# Shaping a minibinder against CtsR

A phenylalanine sits on a helix of CtsR, a bacterial transcriptional regulator, with a glutamine and a tyrosine on the next turns and charged residues nearby. This surface is the site for a 76-residue minibinder. Every structure and outcome here is computed: plausible, but untested by experiment.

Target sequence: MQNRNISDIIEQYLKSILKESPSIEIKRSEIAQQFDCVPSQINYVIKTRFTVQNGYLVESKRGGGGYIRIEKVDLVDDAEYLNELIEYTGESITETDAFKVVQALYENHFLNRREANLILSTFNRNVLAFSDHEIEDIVRARILKSVINRLKCAD

Starting binder: SRSPEVEELIAKLKELIRLAKEKGENADAAELALDYLTSLENLQDAEKVRDIIIMSFDKIDVEKYPDMREIMESIL

Here is the predicted structure of the unmutated complex.
């Protein structure tokens, strides 16, 4: 019998439930009691095994020992795609190229129509209004990468 | 304020969207482009408008629809 790491056991349990339903709400104290471990072990498992990169979104309604919502998403290809868009954006990006990135995010369902329009409104030339277009393009890239990195996170 | 050339390009975009929907194609990308272009107040750069329109139809095979192809050629 190989190593019976409690973290692995908890991970498999939660993943088995997530196969039956795309989301669950759990109470850390109940899981900790079920597996006879401390709540900090549950935090460790969630933080290390249920990441966006592994295809999970985690949301806490309240701090501390409250409920945690875990949602399974198909993000393996999504994370690669978002990282490619970050790389494409680079350290500076023109207004037209930034529009292409937001359009791609919309077409691939990372943004709804309202979100896409709001984001575009934040970094167009008239709003940024730098006399130095190089600075404008750098600021636009930073804003866009911030949005894409946020899309990799929960909610 | 938009130049007459930009106004003509936006009108062509509207017609392309109408035709795409009539043919059952997904016009979502083009509708976002229309939203964006009509929201800009000092849009004078026809080359940028052309680029945005062209790329908004990259997932639709416009060449198989003679009416859409004709409009797209007039944009190029």
């Amino acid at each position: 019998m190989q190593n019976r790491n409690i973290s692995d056991i908890i991970e498999q349990y939660l993943k088995s439930i997530l196969k039956e339903s795309p989301s669950i709400e759990i109470k850390r104290s109940e899981i900790a009691q079920q597996f006879d471990c401390v709540p900090s072990q549950i935090n460790y498992v969630i933080k290390t095994r249920f990441t966006v990169q592994n295809g999970y979104l985690v949301e806490s309604k309240r701090g501390g020992g409250g409920y945690i919502r875990i949602e399974k998403v198909d993000l393996v290809d999504d994370a690669e795609y978002l990282n490619e868009l970050i790389e494409y954006t680079g350290e500076s990006i023109t207004e037209t190229d930034a529009f292409k990135v937001v359009q791609a995010l919309y077409e691939n369902h990372f943004l709804n129509r309202r979100e896409a329009n709001l984001i575009l409104s934040t970094f167009n030339r008239n709003v940024l209004a730098f006399s130095d277009h190089e600075i404008e393009d750098i600021v636009r890239a930073r804003i866009l990468k911030s949005v894409i990195n946020r899309l990799k996170c929960a909610d | 304020s938009r130049s007459p050339e930009v106004e003509e390009l936006i009108a062509k975009l509207k017609e392309l969207i109408r035709l795409a929907k009539e043919k059952g194609e997904n016009a979502d990308a083009a509708e976002l482009a229309l939203d964006y272009l009509t929201s800009l107040e000092n849009l004078q750069d026809a080359e940028k408008v052309r680029d945005i329109i062209i790329m908004s139809f990259d997932k639709i095979d416009v060449e198989k629809y003679p009416d859409m192809r004709e409009i797209m050629e007039s944009i190029l």

At the start, the binder's helix 2 lies against target F99, Q103 and Y106 and forms salt bridges with target R113. Its helix 3 meets target F99, K100 and Q103. Each step mutates the reference, meaning the best design so far. Mutations always name binder residues.

## 1. A33→S

With A33→S, in helix 2, computed binding goes down. The alanine rests on target F99, whereas serine only grazes F99 and Q103, and binder S56 loses its hydrogen bond to Q103. A hydroxyl probably suits this aromatic surface less well than a plain methyl. The reference stands.

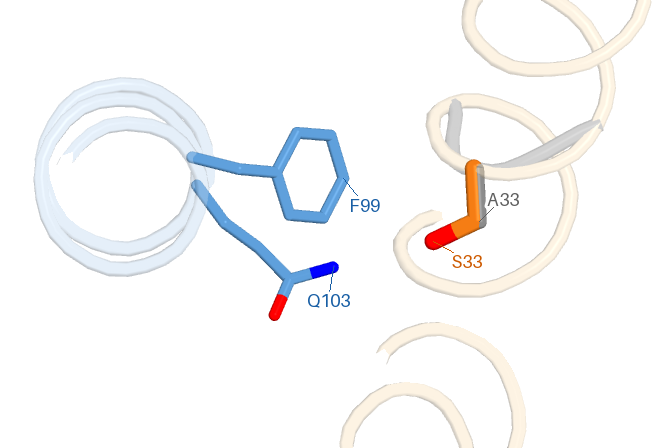
A33→S near target F99 and Q103, with the old side chain gray, the new one orange and target residues blue. In every panel, a dashed line is a polar contact in that particular model; the text counts only contacts that most of the models share.

## 2. Y36→W

Y36→W, in helix 2, is predicted to stabilize the complex. Tyrosine hydrogen-bonds to target E95 and lies against F99 and L120. Tryptophan packs against all of these and hydrogen-bonds to target N124 instead, while binder D51 gains a salt bridge to target K47. The larger ring plausibly covers this partly hydrophobic patch better. This design becomes the reference.

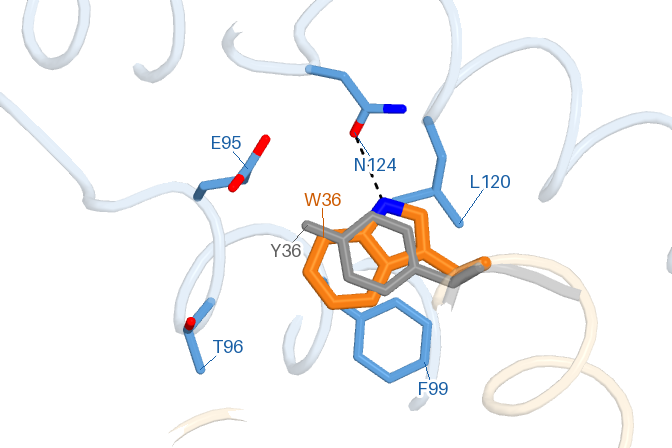
Y36→W among target E95, T96, F99, L120 and N124.

## 3. L32→M + D35→A + L40→V + E41→S

Predicted affinity falls sharply with L32→M + D35→A + L40→V + E41→S. In helix 2, methionine loses leucine's contact with target F99 and A116, and alanine gives up the salt bridge to R113 and hydrogen bond to N117. In the following loop, valine settles against target E95, but serine drops the hydrogen bond to N126. Any of these losses could matter, and the set is discarded.

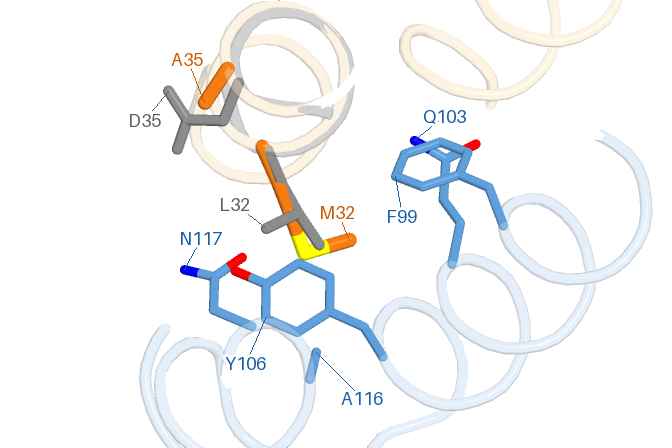
L32→M and D35→A with target F99, Q103, Y106, A116 and N117.

## 4. E41→Y

The loop mutation E41→Y is predicted to be harmful. Glutamate's hydrogen bond to target N126 gives way to simple packing, and binder I54 loses touch with target Y44. A ring seems a poor substitute for that polar link, so E41 stays.

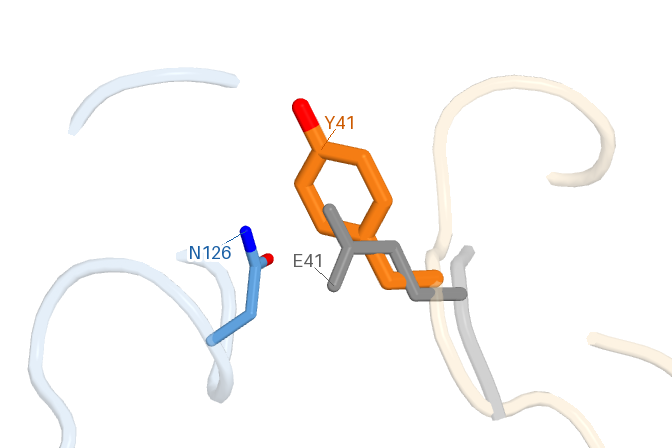
E41→Y beside target N126.

## 5. W36→Y + K48→R + D51→E + M55→E

Under W36→Y + K48→R + D51→E + M55→E, computed binding goes down steeply. The binder shifts on the target, and its A29 loses a backbone hydrogen bond to target Q103. Tyrosine again bonds to target E95 in place of N124. In helix 3, R48 keeps a salt bridge to target E95 but lies against the like-charged R125, E51 trades target K47 for T96, and E55 loses methionine's contact with target T51. Step 2 suggests that removing tryptophan explains part of the decline. Nothing is kept.

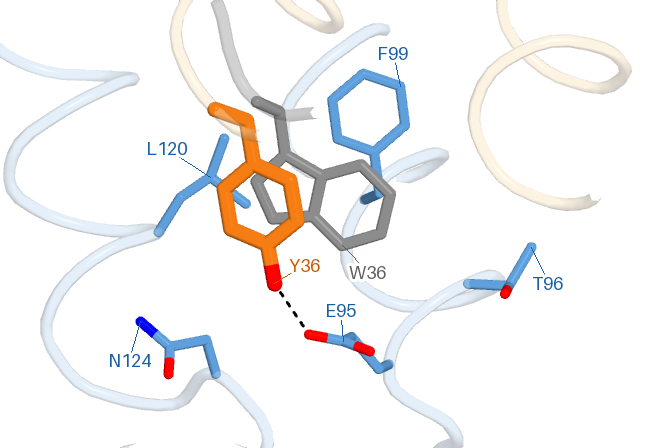
W36→Y with target E95, T96, F99, L120 and N124.

## 6. D28→M

Predicted affinity rises with D28→M, in helix 2. Aspartate touches target Y106, and methionine extends that contact to H109. A flexible, uncharged chain is likely a better neighbor for these rings than a short carboxylate. The reference now includes M28.

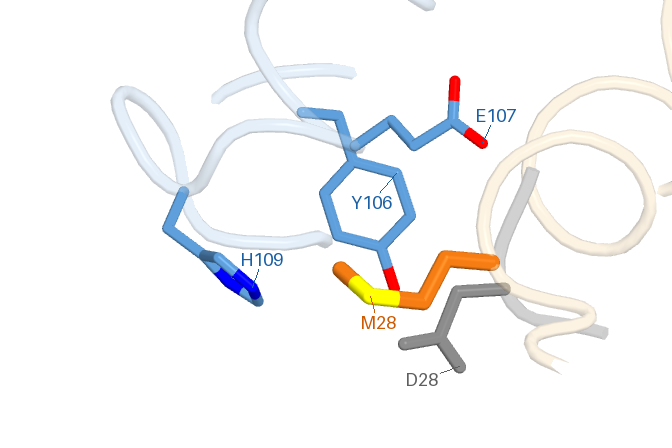
D28→M near target Y106, E107 and H109.

## 7. A29→K + E31→D + M55→F

Together, A29→K + E31→D + M55→F are predicted to be helpful. Lysine preserves alanine's backbone hydrogen bond to target Q103 and its packing on Q103 and the acidic E107. Aspartate retains the salt bridge to target R113 and also packs against it. In helix 3, phenylalanine reaches target Q103 as well as K100, while binder D51 gains a salt bridge to K100. The credit cannot be divided, and the whole set enters the reference.

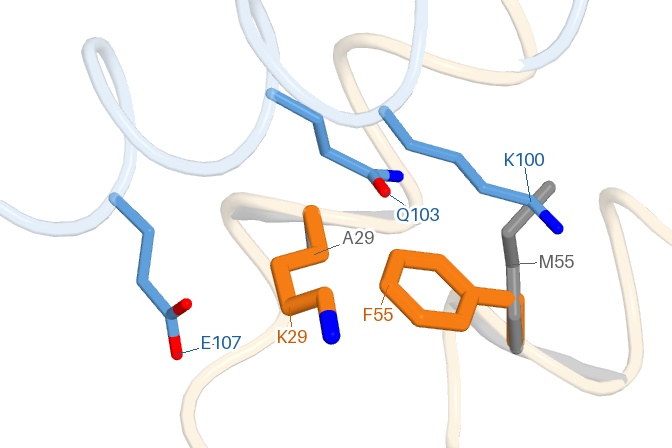
A29→K and M55→F with target K100, Q103 and E107.

## 8. L32→F

L32→F is predicted to destabilize the complex severely. Both side chains sit among target F99, V102, Q103, Y106, A116 and L120. Nearby, however, binder M28 loses target H109 and binder D35 loses its hydrogen bond to target N117. The rigid ring may fit this pocket awkwardly and disturb its neighbors. Leucine remains.

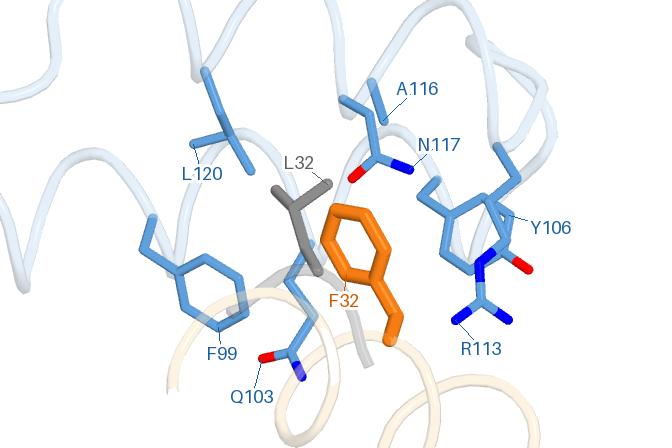
L32→F amid target F99, Q103, Y106, A116 and L120.

## 9. D31→Y

Computed binding goes far down after D31→Y. Tyrosine still lies against target R113 but cannot form aspartate's salt bridge. Since the original glutamate also made that bridge, negative charge appears to be what this helix 2 position needs. The reference keeps D31.

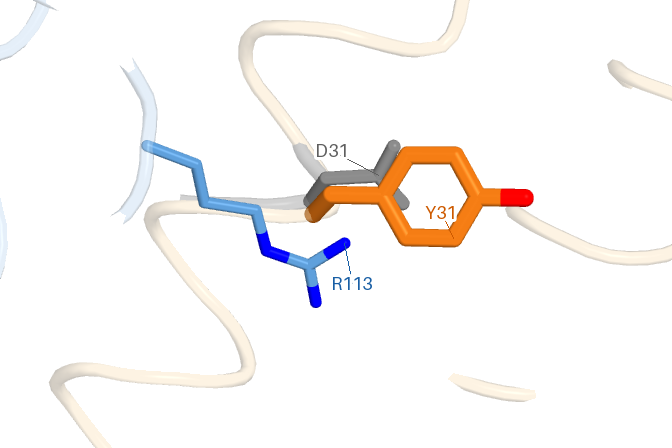
D31→Y next to target R113.

## 10. K64→D

K64→D is predicted to be harmless, with no clear benefit. Neither side chain holds a lasting contact with the target from this loop, which probably explains why reversing the charge matters so little. The reference is unchanged.

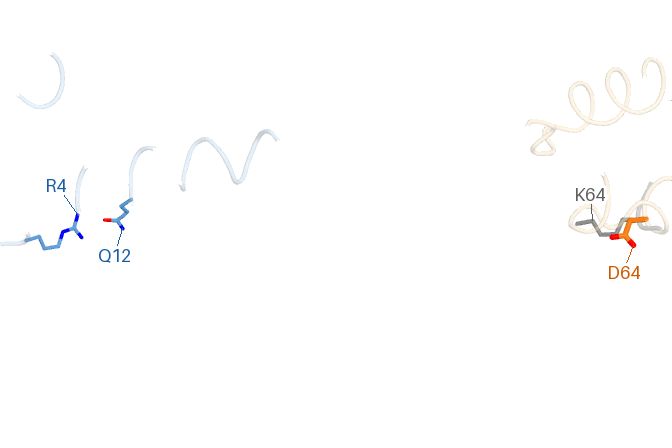
K64→D with target R4 and Q12.

## 11. K48→M + D51→E + F55→Y + L76→Q

With K48→M + D51→E + F55→Y + L76→Q, computed binding goes up. Methionine gives up lysine's salt bridge to target E95 and only brushes T96. Glutamate maintains the bridge to target K100, though near the like-charged D97, and tyrosine lies on K100 and Q103 as phenylalanine does. The terminal residue stays clear of the target, while binder E41 regains its hydrogen bond to target N126. These contacts offer no clear explanation for the gain. This design is the new reference.

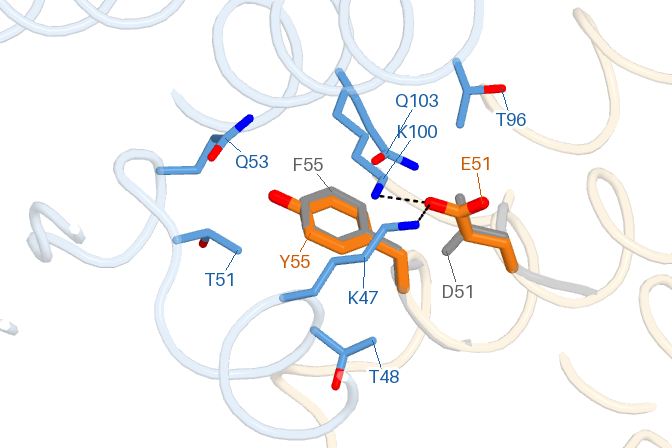
F55→Y and D51→E near target T96, K100 and Q103.

## 12. A30→N + M48→V + E51→A + M72→I

A30→N + M48→V + E51→A + M72→I brings a large fall in predicted affinity. Binder positions 30 and 72 have no steady target contact before or after, and valine skims target T96 much as methionine does. Alanine removes the salt bridge to target K100, and binder E41 lets go of target N126. The missing bridge is a plausible cause, though it is not tested alone. The reference holds.

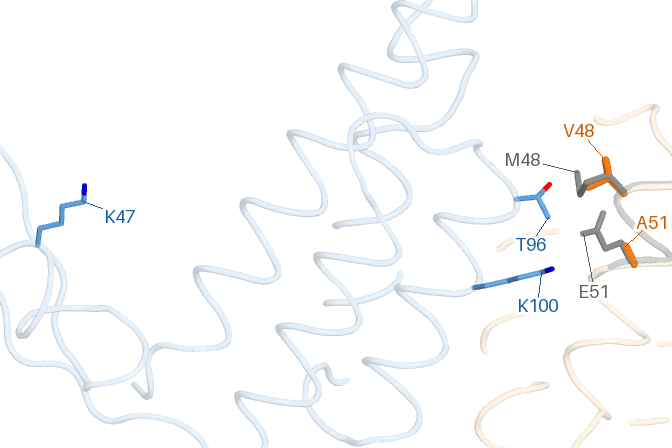
E51→A and M48→V with target K47, T96 and K100.

## 13. M28→E + M72→Y + E73→D + Q76→H

The combination M28→E + M72→Y + E73→D + Q76→H is predicted to be harmful. Glutamate keeps target Y106 but loses methionine's contacts with E107 and H109, recalling the original aspartate. In helix 4, D73 no longer reaches target R4, while binder positions 72 and 76 remain out of contact. Step 6 makes the acid at 28 a reasonable suspect. None of these is adopted.

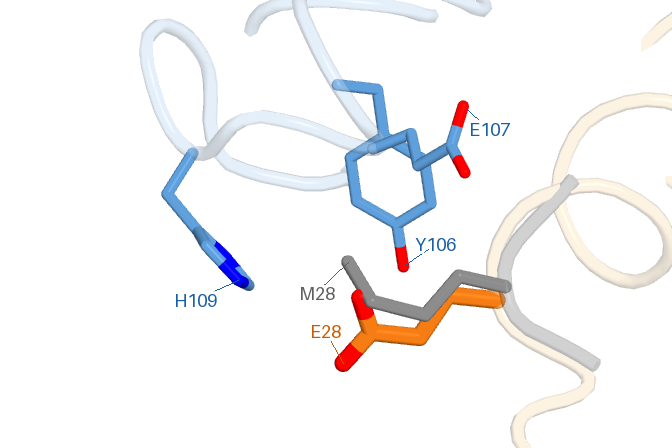
M28→E beside target Y106, E107 and H109.

## 14. L32→A + A33→G + I54→G + M72→E

L32→A + A33→G + I54→G + M72→E is predicted to destabilize the complex greatly. Alanine leaves leucine's pocket largely empty, glycine at 33 hardly meets target F99, and binder K29 detaches from target Q103. Binder position 54 remains a marginal contact near target Y44, and 72 makes none. Lost hydrophobic packing likely contributes, and glycines may also loosen the helices. The reference is retained.

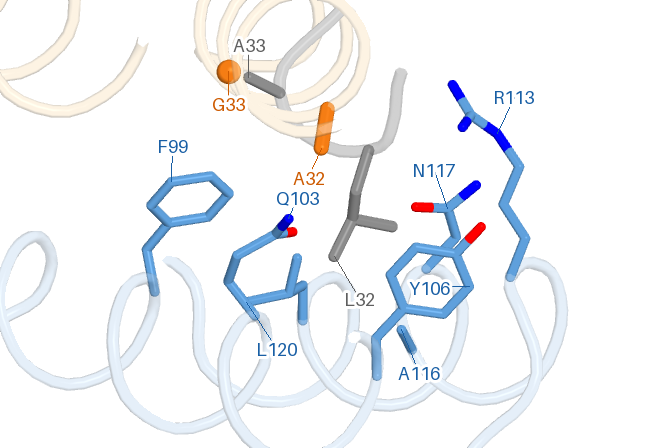
L32→A and A33→G with target F99, Q103, Y106, A116 and L120.

## 15. K29→H

Predicted affinity falls steeply with K29→H. Histidine keeps the backbone hydrogen bond to target Q103 and the packing on Q103 and E107, even adding a hydrogen bond to E107. The contacts do not account for the result, a reminder that an extra bond need not improve a design. K29 stays.

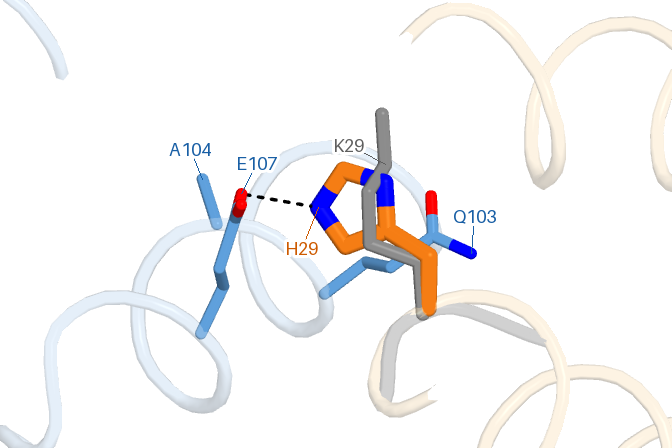
K29→H near target Q103, A104 and E107.

## 16. E63→D

E63→D leaves computed binding about the same. The shorter loop side chain loses a salt bridge to target R4 but also escapes the like-charged D8. The effects may cancel, or both may be minor. The reference keeps E63.

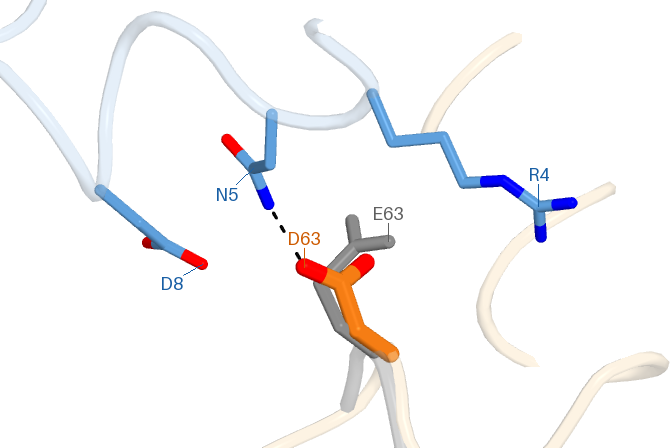
E63→D with target R4, N5 and D8.

## What CtsR asks of a binder

The best design comes from step 11 and carries the mutations of steps 2, 6, 7 and 11. Its predicted binding is far better than the starting design's, and its interface is modelled with confidence.

Final binder: SRSPEVEELIAKLKELIRLAKEKGENAMKADLALDWLTSLENLQDAEMVREIIIYSFDKIDVEKYPDMREIMESIQ

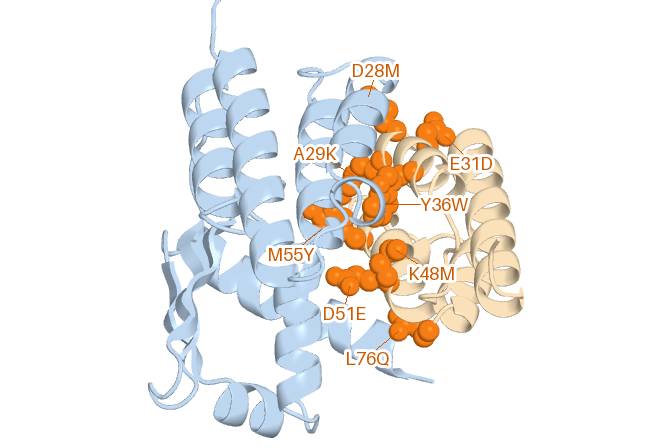
The final complex, with the target pale blue, the binder pale orange and side chains that differ from the start as orange spheres.

The predictions favor a well-fitted hydrophobic face on binder helix 2: leucine at 32 between target F99 and Y106, alanine at 33 against F99, tryptophan at 36 by F99, L120 and N124, and methionine at 28 along Y106 and H109.

Around that face, they favor an acid at binder position 31 near target R113, and glutamate at 41 for target N126. Binder D35 facing target R113 and N117, and K29 beside target Q103 and E107, also belong to the favored pattern. So do an acid at 51 and an aromatic ring at 55 in helix 3, both meeting target K100. These last four choices rest partly or wholly on combined mutations.

The predictions argue against phenylalanine at binder position 32, and probably against shrinking it. They also disfavor serine at 33, an acid at 28, histidine at 29, and tyrosine at 31 or 41.